# Fitting an antibody to a DUF982 protein

Let us begin with an arginine. It sat on a helix of our target, a DUF982 domain-containing protein from Rhizobiaceae, where both chains of an antibody Fv reached it, one with a nonpolar side chain and the other with hydrogen bonds. All the structures and binding effects that follow were computed, and none was measured.

The target sequence: MNTTIWDANVEVKKECVDHFDVIRNPREALAYLLSQWPEGKGASHANAKRACLGALAGTNTNAEARAAFEFAAREAGILRRN

The starting antibody: VH: QVQLQESGPGLVKPSETLSLTCTVSGFSLDDAFLHWVRQAPGKGLEWLGVILYDGQTNYNTPFTSRLTISVDTSKNQFSLKLSSVTAADTAVYYCARSDVYYNVHWGQGTLVTVSS VL: EIVLTQSPDFQSVTPKEKVTITCRASQSVGNNLHWYQQKPDQSPKLLIKHASTLQSGIPSRFSGSGSGTDFTLTINSLEAEDAATYYCQQSYSTPDTFGQGTKLEIK

Modelled complex:
């Protein structure tokens, strides 16, 4: 399992919109994808889960997981761009 | 209640393929890390590899040429094949399931003896 | 590969005394270090996960500490049932690895 910290964190909004969570690695990303994702999960959510699982299992790179998570967060409308 | 159980032949001849199946009950294989670990008699624990629900695998380096792990999600099972076995492969083989929160469950283990 | 080195390999201990087992990682694993107990003919039993989180059903005499490269398992009042082999295990980087084990005997 690979839990190396990302070079740049990904910040995401909760559905309630009054604060952001900081996501620093594939483990945190996967936990967020599993428990805190907004409704209407689609292909990008599924791909982000697979990429984060793979990074933790050593089958994907840390960068691939970050990119997939960021893309899914953007498509779900929860990505904080900074 | 989550349970894992290993099954397969307890005796394998040298140069043949060791084949084991782990049946998981009580939980889906979705979002799980599915492991094989072995322990030679009187020795420590050795991680063999992991498989994900979607079939992706990562094998410990000494085993990359001989080891195949596979998963059958319709049966809630994952399996191990280790080719070209020798006496050095005699061990208790464990399957295990973990998740992102490190919730872990182990099978009871099954002894496989490689004997000519 | 991250090598985990336990100390000691073997210890014979009087009941009710404090036991300390250490695990040193060849590179940082953060808090992704876990402790197992294994008795003869049994599967490994998770005692502590993420360096210090005691598992349900494990007696409070067990505790864990450390982060990065240096980790400690402590048994604060050893009981006869604690005779076993103890392993540390890291889940930070594939391949997952185990320490070589520490065998505790009661004397």
């Amino acid at each position: 399992m690979n839990t190396t910290i990302w070079d740049a964190n990904v910040e995401v909004k909760k559905e309630c919109v009054d604060h952001f969570d900081v996501i620093r690695n594939p483990r945190e990303a996967l936990a967020y994808l599993l428990s805190q994702w907004p409704e209407g999960k689609g292909a990008s959510h599924a791909n982000a889960k697979r990429a984060c699982l793979g990074a933790l299992a050593g089958t994907n790179t840390n960068a691939e997981a970050r990119a997939a998570f960021e893309f899914a967060a953007r498509e779900a409308g929860i990505l904080r761009r900074n | 209640q989550v349970q894992l159980q290993e099954s397969g032949p307890g005796l394998v001849k040298p140069s043949e393929t060791l084949s084991l199946t782990c049946t998981v009950s009580g939980f889906s294989l979705d979002d799980a890390f599915l492991h094989w670990v072995r322990q030679a008699p009187g020795k420590g624990l050795e991680w063999l590899g992991v498989i994900l629900y979607d079939g992706q695998t990562n094998y410990n380096t000494p085993f990359t040429s001989r080891l195949t792990i596979s998963v059958d999600t319709s049966k809630n099972q994952f399996s191990l094949k280790l080719s070209s076995v020798t006496a050095a492969d005699t061990a208790v083989y464990y399957c295990a399931r973990s998740d992102v929160y490190y919730n872990v469950h182990w099978g009871q283990g099954t002894l496989v003896t490689v004997s000519s | 590969e991250i090598v985990l080195t336990q100390s000691p390999d073997f210890q014979s201990v009087t009941p009710k005394e404090k036991v300390t087992i250490t695990c040193r990682a060849s590179q940082s694993v953060g808090n992704n270090l876990h402790w197992y107990q294994q008795k003869p003919d049994q599967s490994p039993k998770l005692l502590i996960k993420h360096a210090s989180t005691l598992q349900s059903g494990i007696p409070s005499r067990f505790s864990g500490s450390g982060s990065g490269t240096d980790f400690t398992l402590t048994i604060n009042s050893l009981e006869a049932e604690d005779a076993a082999t103890y392993y540390c295990q890291q889940s930070y980087s594939t391949p997952d690895t185990f320490g070589q084990g520490t065998k505790l005997e009661i004397k």

We will number residues sequentially along each chain, without an antibody numbering scheme. Our arginine was the target's Arg27, met by heavy-chain Val100 and light-chain Asn32 and His50. Nearby, heavy-chain Phe33 and Leu52 covered a hydrophobic patch formed by target Leu53, Leu56 and Ala57, while CDR-L3 ran along the target's N-terminus. Each round was built on the best design so far, which we will call the incumbent.

## Round 1: heavy-chain S98A and V104S, light-chain T94N

We start with heavy-chain S98A and V104S together with light-chain T94N, a variant predicted to bind far more weakly than the starting design. Neither CDR-H3 position had touched the target consistently, and light-chain Thr94 had only grazed target Met1, Leu56, Ala57 and Gly58.

The variant could not be placed reliably on the target. Such faint contacts did not explain so large a loss, and we cannot blame any single substitution. The starting design remained the incumbent.

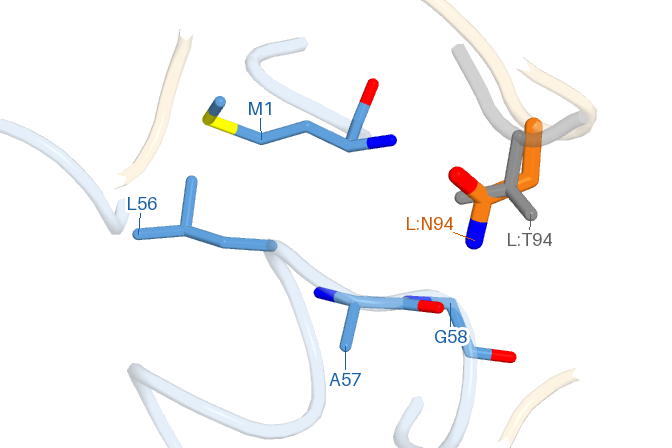
Light-chain T94N is overlaid on the earlier pose, with the old side chain gray, the new one orange, and target Met1, Leu56, Ala57 and Gly58 blue. In every panel, a dashed line is a polar contact in that particular model; the text counts only contacts that most of the models share.

## Round 2: heavy-chain F33G

With heavy-chain F33G, predicted affinity was far lower. The phenylalanine ring in CDR-H1 had rested on target Leu53, Leu56 and Ala57, and without it no dependable complex emerged. Glycine has no side chain, so it probably left that patch uncovered and may also have loosened the loop. Phenylalanine stayed.

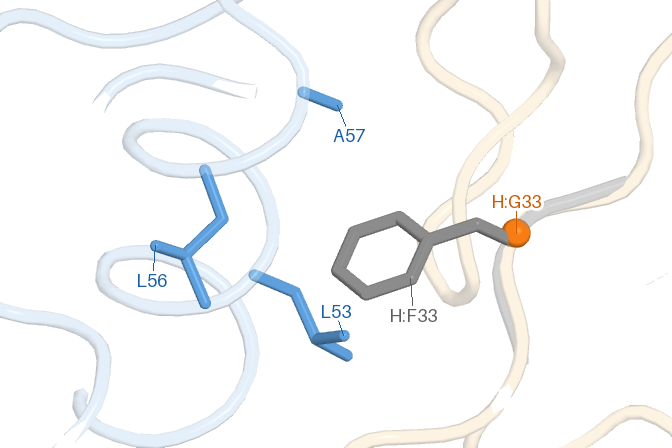
Heavy-chain F33G is overlaid on the earlier pose beside target Leu53, Leu56 and Ala57.

## Round 3: heavy-chain Y102N

Heavy-chain Y102N left predicted affinity about the same. Neither tyrosine nor asparagine made a lasting contact from this CDR-H3 position, which suggested that the ring contributed little to the interface. Notice that a residue can belong to a binding loop without engaging the target. The incumbent stood.

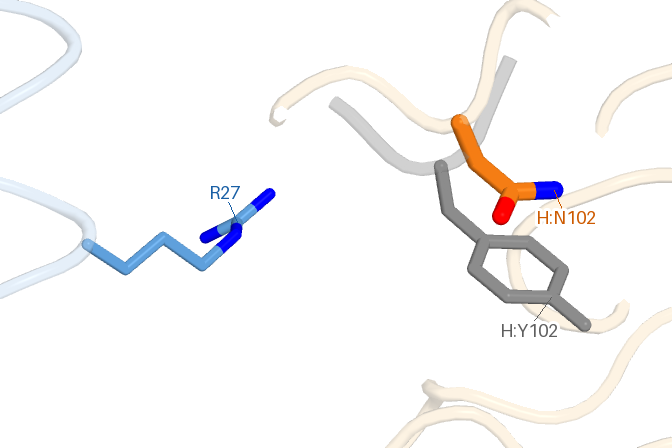
Heavy-chain Y102N is shown with target Arg27.

## Round 4: light-chain Y92E

Next came light-chain Y92E, and this variant was predicted to bind more tightly. The CDR-L3 tyrosine had lain against target Thr3, with a hydrogen bond joining their backbones. Glutamate merely brushed target Met1, Thr4 and Arg27.

So where did the gain come from? Possibly from the neighbors: light-chain Ser91 gained a backbone hydrogen bond to target Arg27, and light-chain Thr94 settled against target Ala57. The loop as a whole may have found a better seat. This variant became the incumbent.

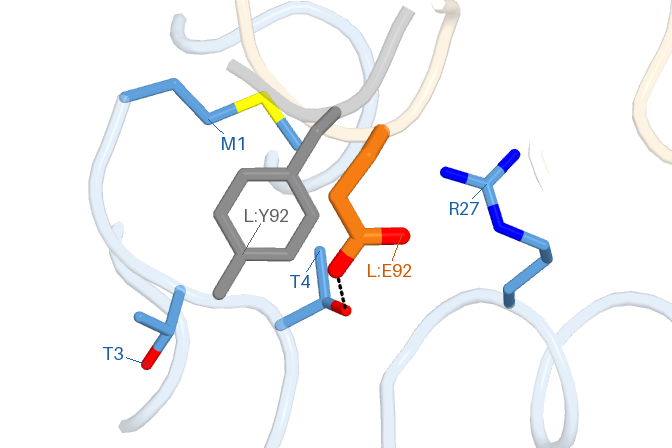
Light-chain Y92E is shown with target Met1, Thr3, Thr4 and Arg27.

## Round 5: light-chain N32D

Light-chain N32D made no appreciable difference to predicted affinity. In the incumbent, this CDR-L1 asparagine only skimmed target Arg27. Aspartate formed a salt bridge with that arginine and also leaned on target Met1.

Light-chain Ser91 and Glu92 picked up hydrogen bonds to the target's N-terminal backbone, while that serine lost its bond to target Arg27. Perhaps this loss, or the cost of stripping water from a charge, offset the gains. The substitution was not kept.

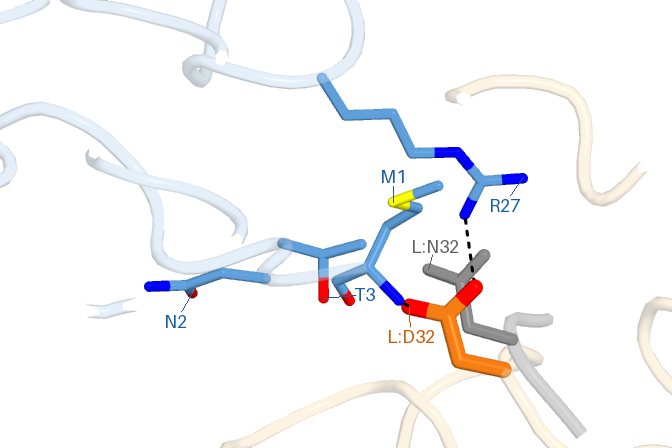
Light-chain N32D appears beside target Met1, Asn2, Thr3 and Arg27.

## Round 6: heavy-chain D54R, light-chain S93R and T94A

Combining heavy-chain D54R with light-chain S93R and T94A gave a much lower predicted affinity. Heavy-chain Asp54, in CDR-H2, had formed a salt bridge with target Arg50. Light-chain Ser93 and Thr94 had both hydrogen-bonded to the backbone of target Met1, and the threonine had also nestled against target Met1 and Ala57.

There was no trustworthy structure of the variant to inspect. An arginine facing an arginine could have been repelled, and CDR-L3 could have lost its footing, but we cannot separate those effects. All three substitutions were dropped.

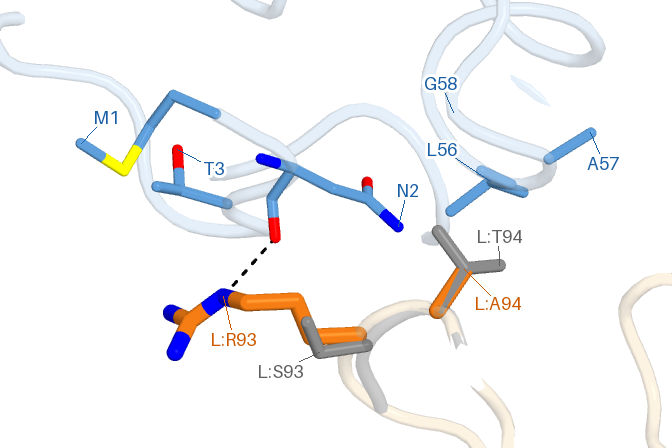
Light-chain T94A and S93R are shown with target Met1, Asn2, Thr3, Leu56, Ala57 and Gly58.

## Round 7: light-chain T94E

The variant carrying light-chain T94E alone was predicted to bind far more weakly. Threonine had fitted against target Met1 and Ala57, whereas with glutamate the binding geometry was uncertain. A longer, charged side chain plausibly did not suit that largely nonpolar spot. This made the position a suspect in rounds 1 and 6 too, though it did not settle either case. The incumbent kept its threonine.

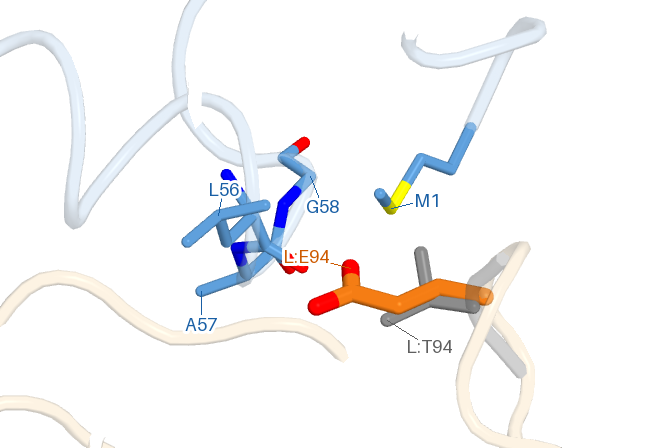
Light-chain T94E is overlaid on the earlier pose near target Met1, Leu56, Ala57 and Gly58.

## Round 8: light-chain S91H

After light-chain S91H, predicted affinity was essentially unchanged. Serine had made a backbone hydrogen bond to target Arg27, while histidine made only glancing contact with target Asn2 and Arg27. Apparently that bond was dispensable, but histidine offered no advantage and was not carried forward.

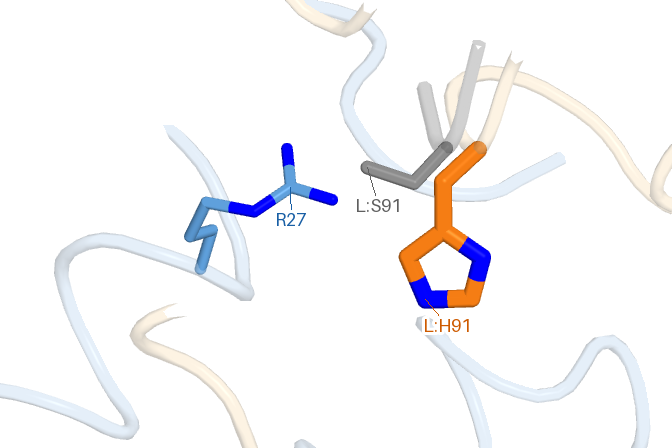
Light-chain S91H is drawn with target Arg27.

## Round 9: light-chain D96F

Predicted affinity was higher with light-chain D96F. By now this CDR-L3 aspartate had no persistent contact with the target, and phenylalanine just reached target Leu56. Elsewhere, light-chain Asn32 gained a hydrogen bond to target Arg27 as light-chain Ser91 lost its own, and light-chain Glu92 drew against target Asn2, bonding backbone to backbone.

One reasonable reading is that removing an unpaired charge beside a hydrophobic patch mattered more than the ring's light touch. The variant took over as incumbent.

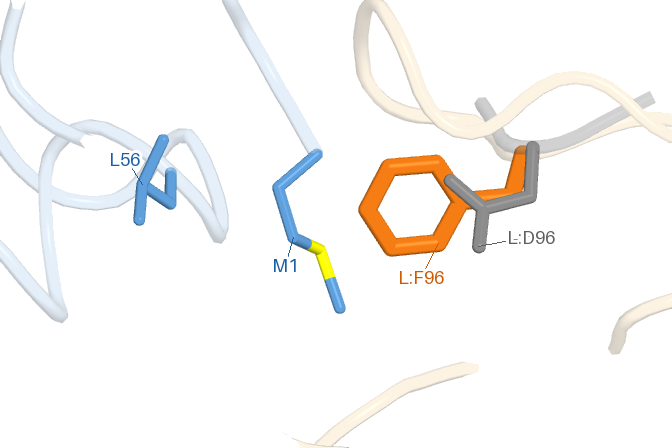
Light-chain D96F is shown with target Met1 and Leu56.

## Round 10: heavy-chain D31N and F33L, light-chain E92R

Heavy-chain D31N and F33L arrived with light-chain E92R, and the resulting antibody was predicted to bind more tightly. Heavy-chain Asp31 had contacted target Leu34 and formed a salt bridge with target Lys49, both of which asparagine only grazed. Heavy-chain Leu33 covered the same patch as phenylalanine. Light-chain Arg92 gave up glutamate's hydrogen bonds to target Asn2 and Thr3 and lay against target Ile5.

Meanwhile, heavy-chain Val100 reached target Leu56, and heavy-chain Asp54 lost its close packing with target Arg50. Better nonpolar fit may have outweighed the lost polar bonds, but no substitution can take the credit alone. All three entered the incumbent.

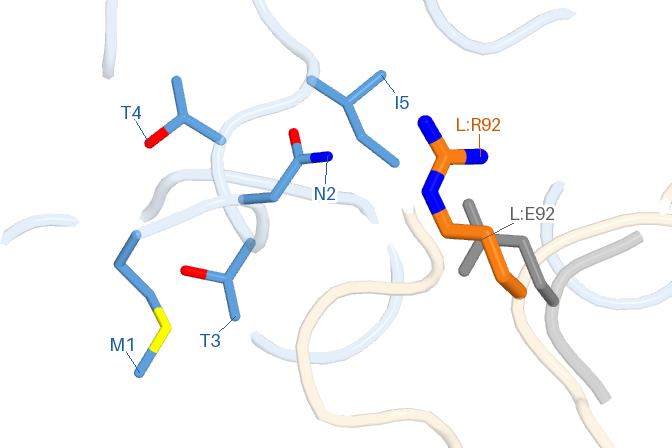
Light-chain E92R appears alongside target Met1, Asn2, Thr3, Thr4 and Ile5.

## Round 11: heavy-chain L33F and Y53G, light-chain F96L

With heavy-chain L33F and Y53G plus light-chain F96L, predicted affinity fell sharply. The restored heavy-chain Phe33 still covered the hydrophobic patch and also met target Met1. Light-chain Leu96 contacted that methionine too, in place of the ring's slight touch on target Leu56. Heavy-chain Gly53 lost the tyrosine's contact with target Leu53.

Hydrogen bonds came and went elsewhere, and heavy-chain Val100 drew away from target Leu56. Thinner coverage of the target's leucines was a plausible cause, although the substitutions were not tested separately. The incumbent held.

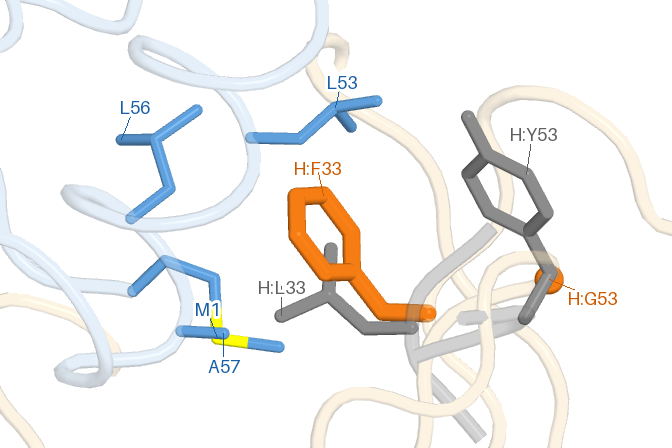
Heavy-chain L33F and Y53G are shown with target Met1, Leu53, Leu56 and Ala57.

## Round 12: light-chain N32T

The light-chain N32T variant was predicted to bind about as tightly as the incumbent. Threonine lost asparagine's hydrogen bond to target Arg27, and the bonds from light-chain Asn31 and His50 to that arginine disappeared as well. Recall that adding a salt bridge here had also changed little. Polar contacts to our opening arginine seemed to be worth less than they looked. Asparagine was retained.

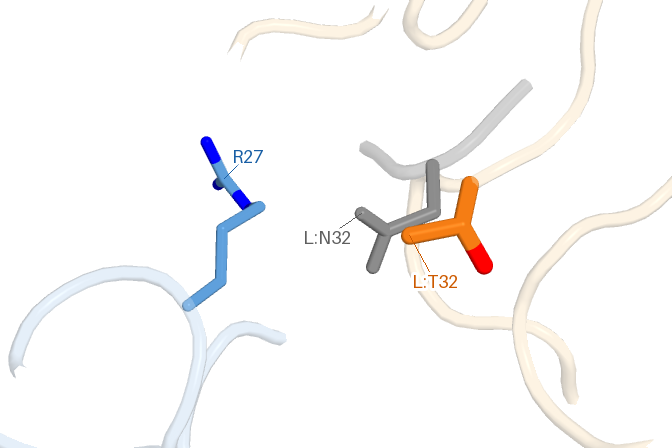
Light-chain N32T is drawn beside target Arg27.

## Round 13: heavy-chain Q56R

Heavy-chain Q56R brought higher predicted affinity. Glutamine, in CDR-H2, had rested on target Thr59. Arginine kept that contact, stretched along target Arg50, and hydrogen-bonded to that residue's backbone and to target Asn60.

You might expect two arginines to repel. But arginine also offers a long stalk for packing and a tip rich in hydrogen-bond donors, and here those probably prevailed. This became the new incumbent.

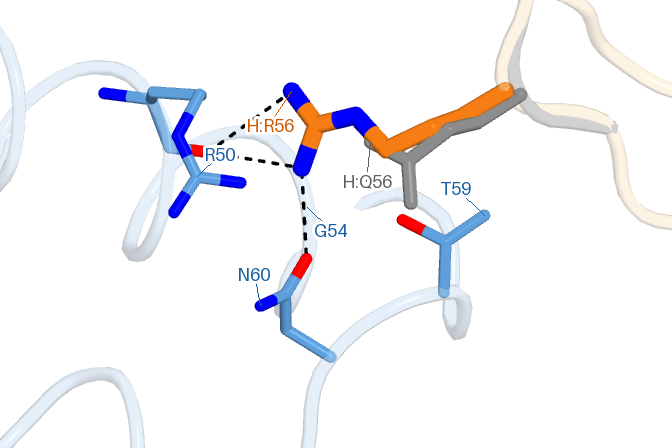
Heavy-chain Q56R is shown with target Arg50, Gly54, Thr59 and Asn60.

## Round 14: heavy-chain R56L

At the same position, heavy-chain R56L lowered predicted affinity. Leucine still touched target Thr59 but lost the contacts with target Arg50 and Asn60. Heavy-chain Tyr53 and Asp54 closed in on target Arg50, the aspartate forming a salt bridge, without making up the difference. That supported the idea that reach and hydrogen bonding were both useful here. Arginine stayed.

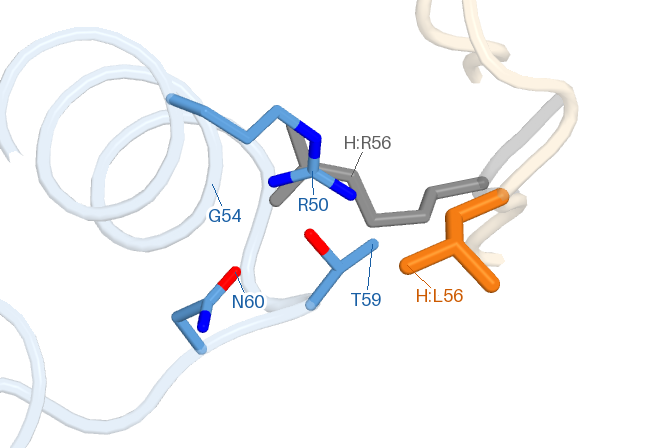
Heavy-chain R56L is shown with target Arg50, Gly54, Thr59 and Asn60.

## Round 15: heavy-chain N31G and L52M, light-chain G30R

A variant with heavy-chain N31G and L52M and light-chain G30R was predicted to bind more weakly. Heavy-chain position 31 and light-chain position 30 made only marginal contacts before and after. Heavy-chain Met52 kept leucine's contacts with target Leu53 and Ala57 and extended to target Thr59.

Around them, heavy-chain Asp30 gained a salt bridge with target Lys49, and heavy-chain Arg56 traded packing against target Thr59 for a hydrogen bond. Heavy-chain Leu33 lost touch with target Ala57, and heavy-chain Asn58 lost its bond to the backbone of target Gly58. The central fit may have been disturbed, though we cannot say by which substitution. None was kept.

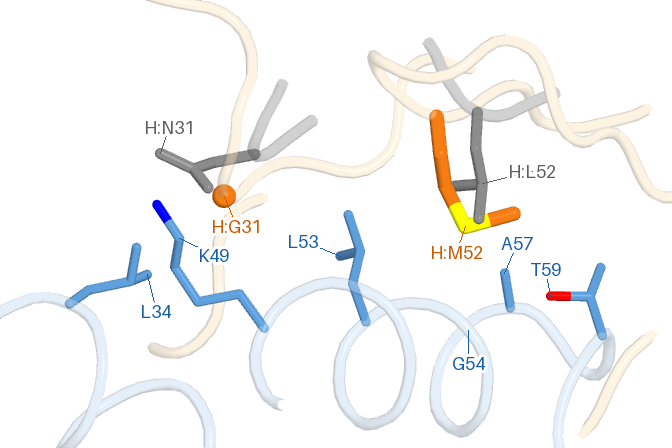
Heavy-chain L52M and N31G appear with target Leu34, Lys49, Leu53, Gly54, Ala57 and Thr59.

## Heavy-chain D31N, F33L and Q56R with light-chain Y92R and D96F

The best design overall was the one from round 13, predicted to bind far more tightly than the start and modelled with a confident interface. It carried heavy-chain D31N, F33L and Q56R, along with light-chain D96F and, by way of glutamate, Y92R.

Its sequence: VH: QVQLQESGPGLVKPSETLSLTCTVSGFSLDNALLHWVRQAPGKGLEWLGVILYDGRTNYNTPFTSRLTISVDTSKNQFSLKLSSVTAADTAVYYCARSDVYYNVHWGQGTLVTVSS VL: EIVLTQSPDFQSVTPKEKVTITCRASQSVGNNLHWYQQKPDQSPKLLIKHASTLQSGIPSRFSGSGSGTDFTLTINSLEAEDAATYYCQQSRSTPFTFGQGTKLEIK

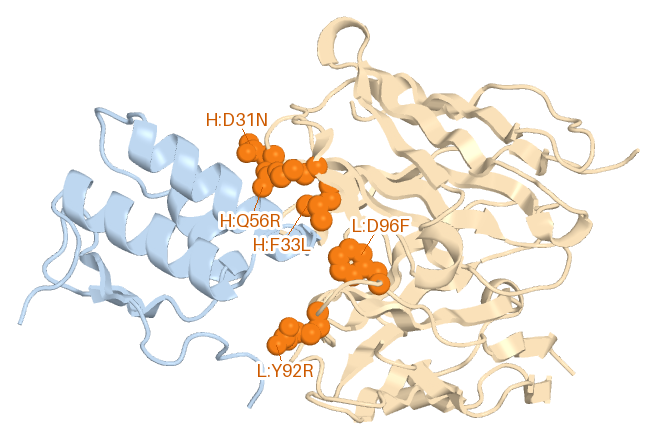
The whole final complex is shown with the target pale blue, the binder pale orange, and side chains that differ from the start as orange spheres.

So what did this target want? The predictions favored nonpolar cover over target Leu53, Leu56 and Ala57, supplied by heavy-chain Leu33, Val50, Leu52, Tyr53 and Val100, with heavy-chain Val100 and Tyr101 extending it to target Ala31. Beside that patch, they favored a compact threonine at light-chain 94 and phenylalanine over aspartate at light-chain 96. At the rim, they preferred a long hydrogen-bond donor, arginine, at heavy-chain 56, while heavy-chain Asn58 held the target's backbone. Light-chain Arg92 lay against target Ile5, though its own contribution was never isolated.

The predictions argued against glycine at heavy-chain 33, glutamate at light-chain 94 and leucine at heavy-chain 56. Glycine at heavy-chain 53 and arginine at heavy-chain 54 were suspect too, but only from combined substitutions. Adding or removing polar bonds to target Arg27 changed little, so the priority they suggested was to keep the hydrophobic patch covered and reach outward from there.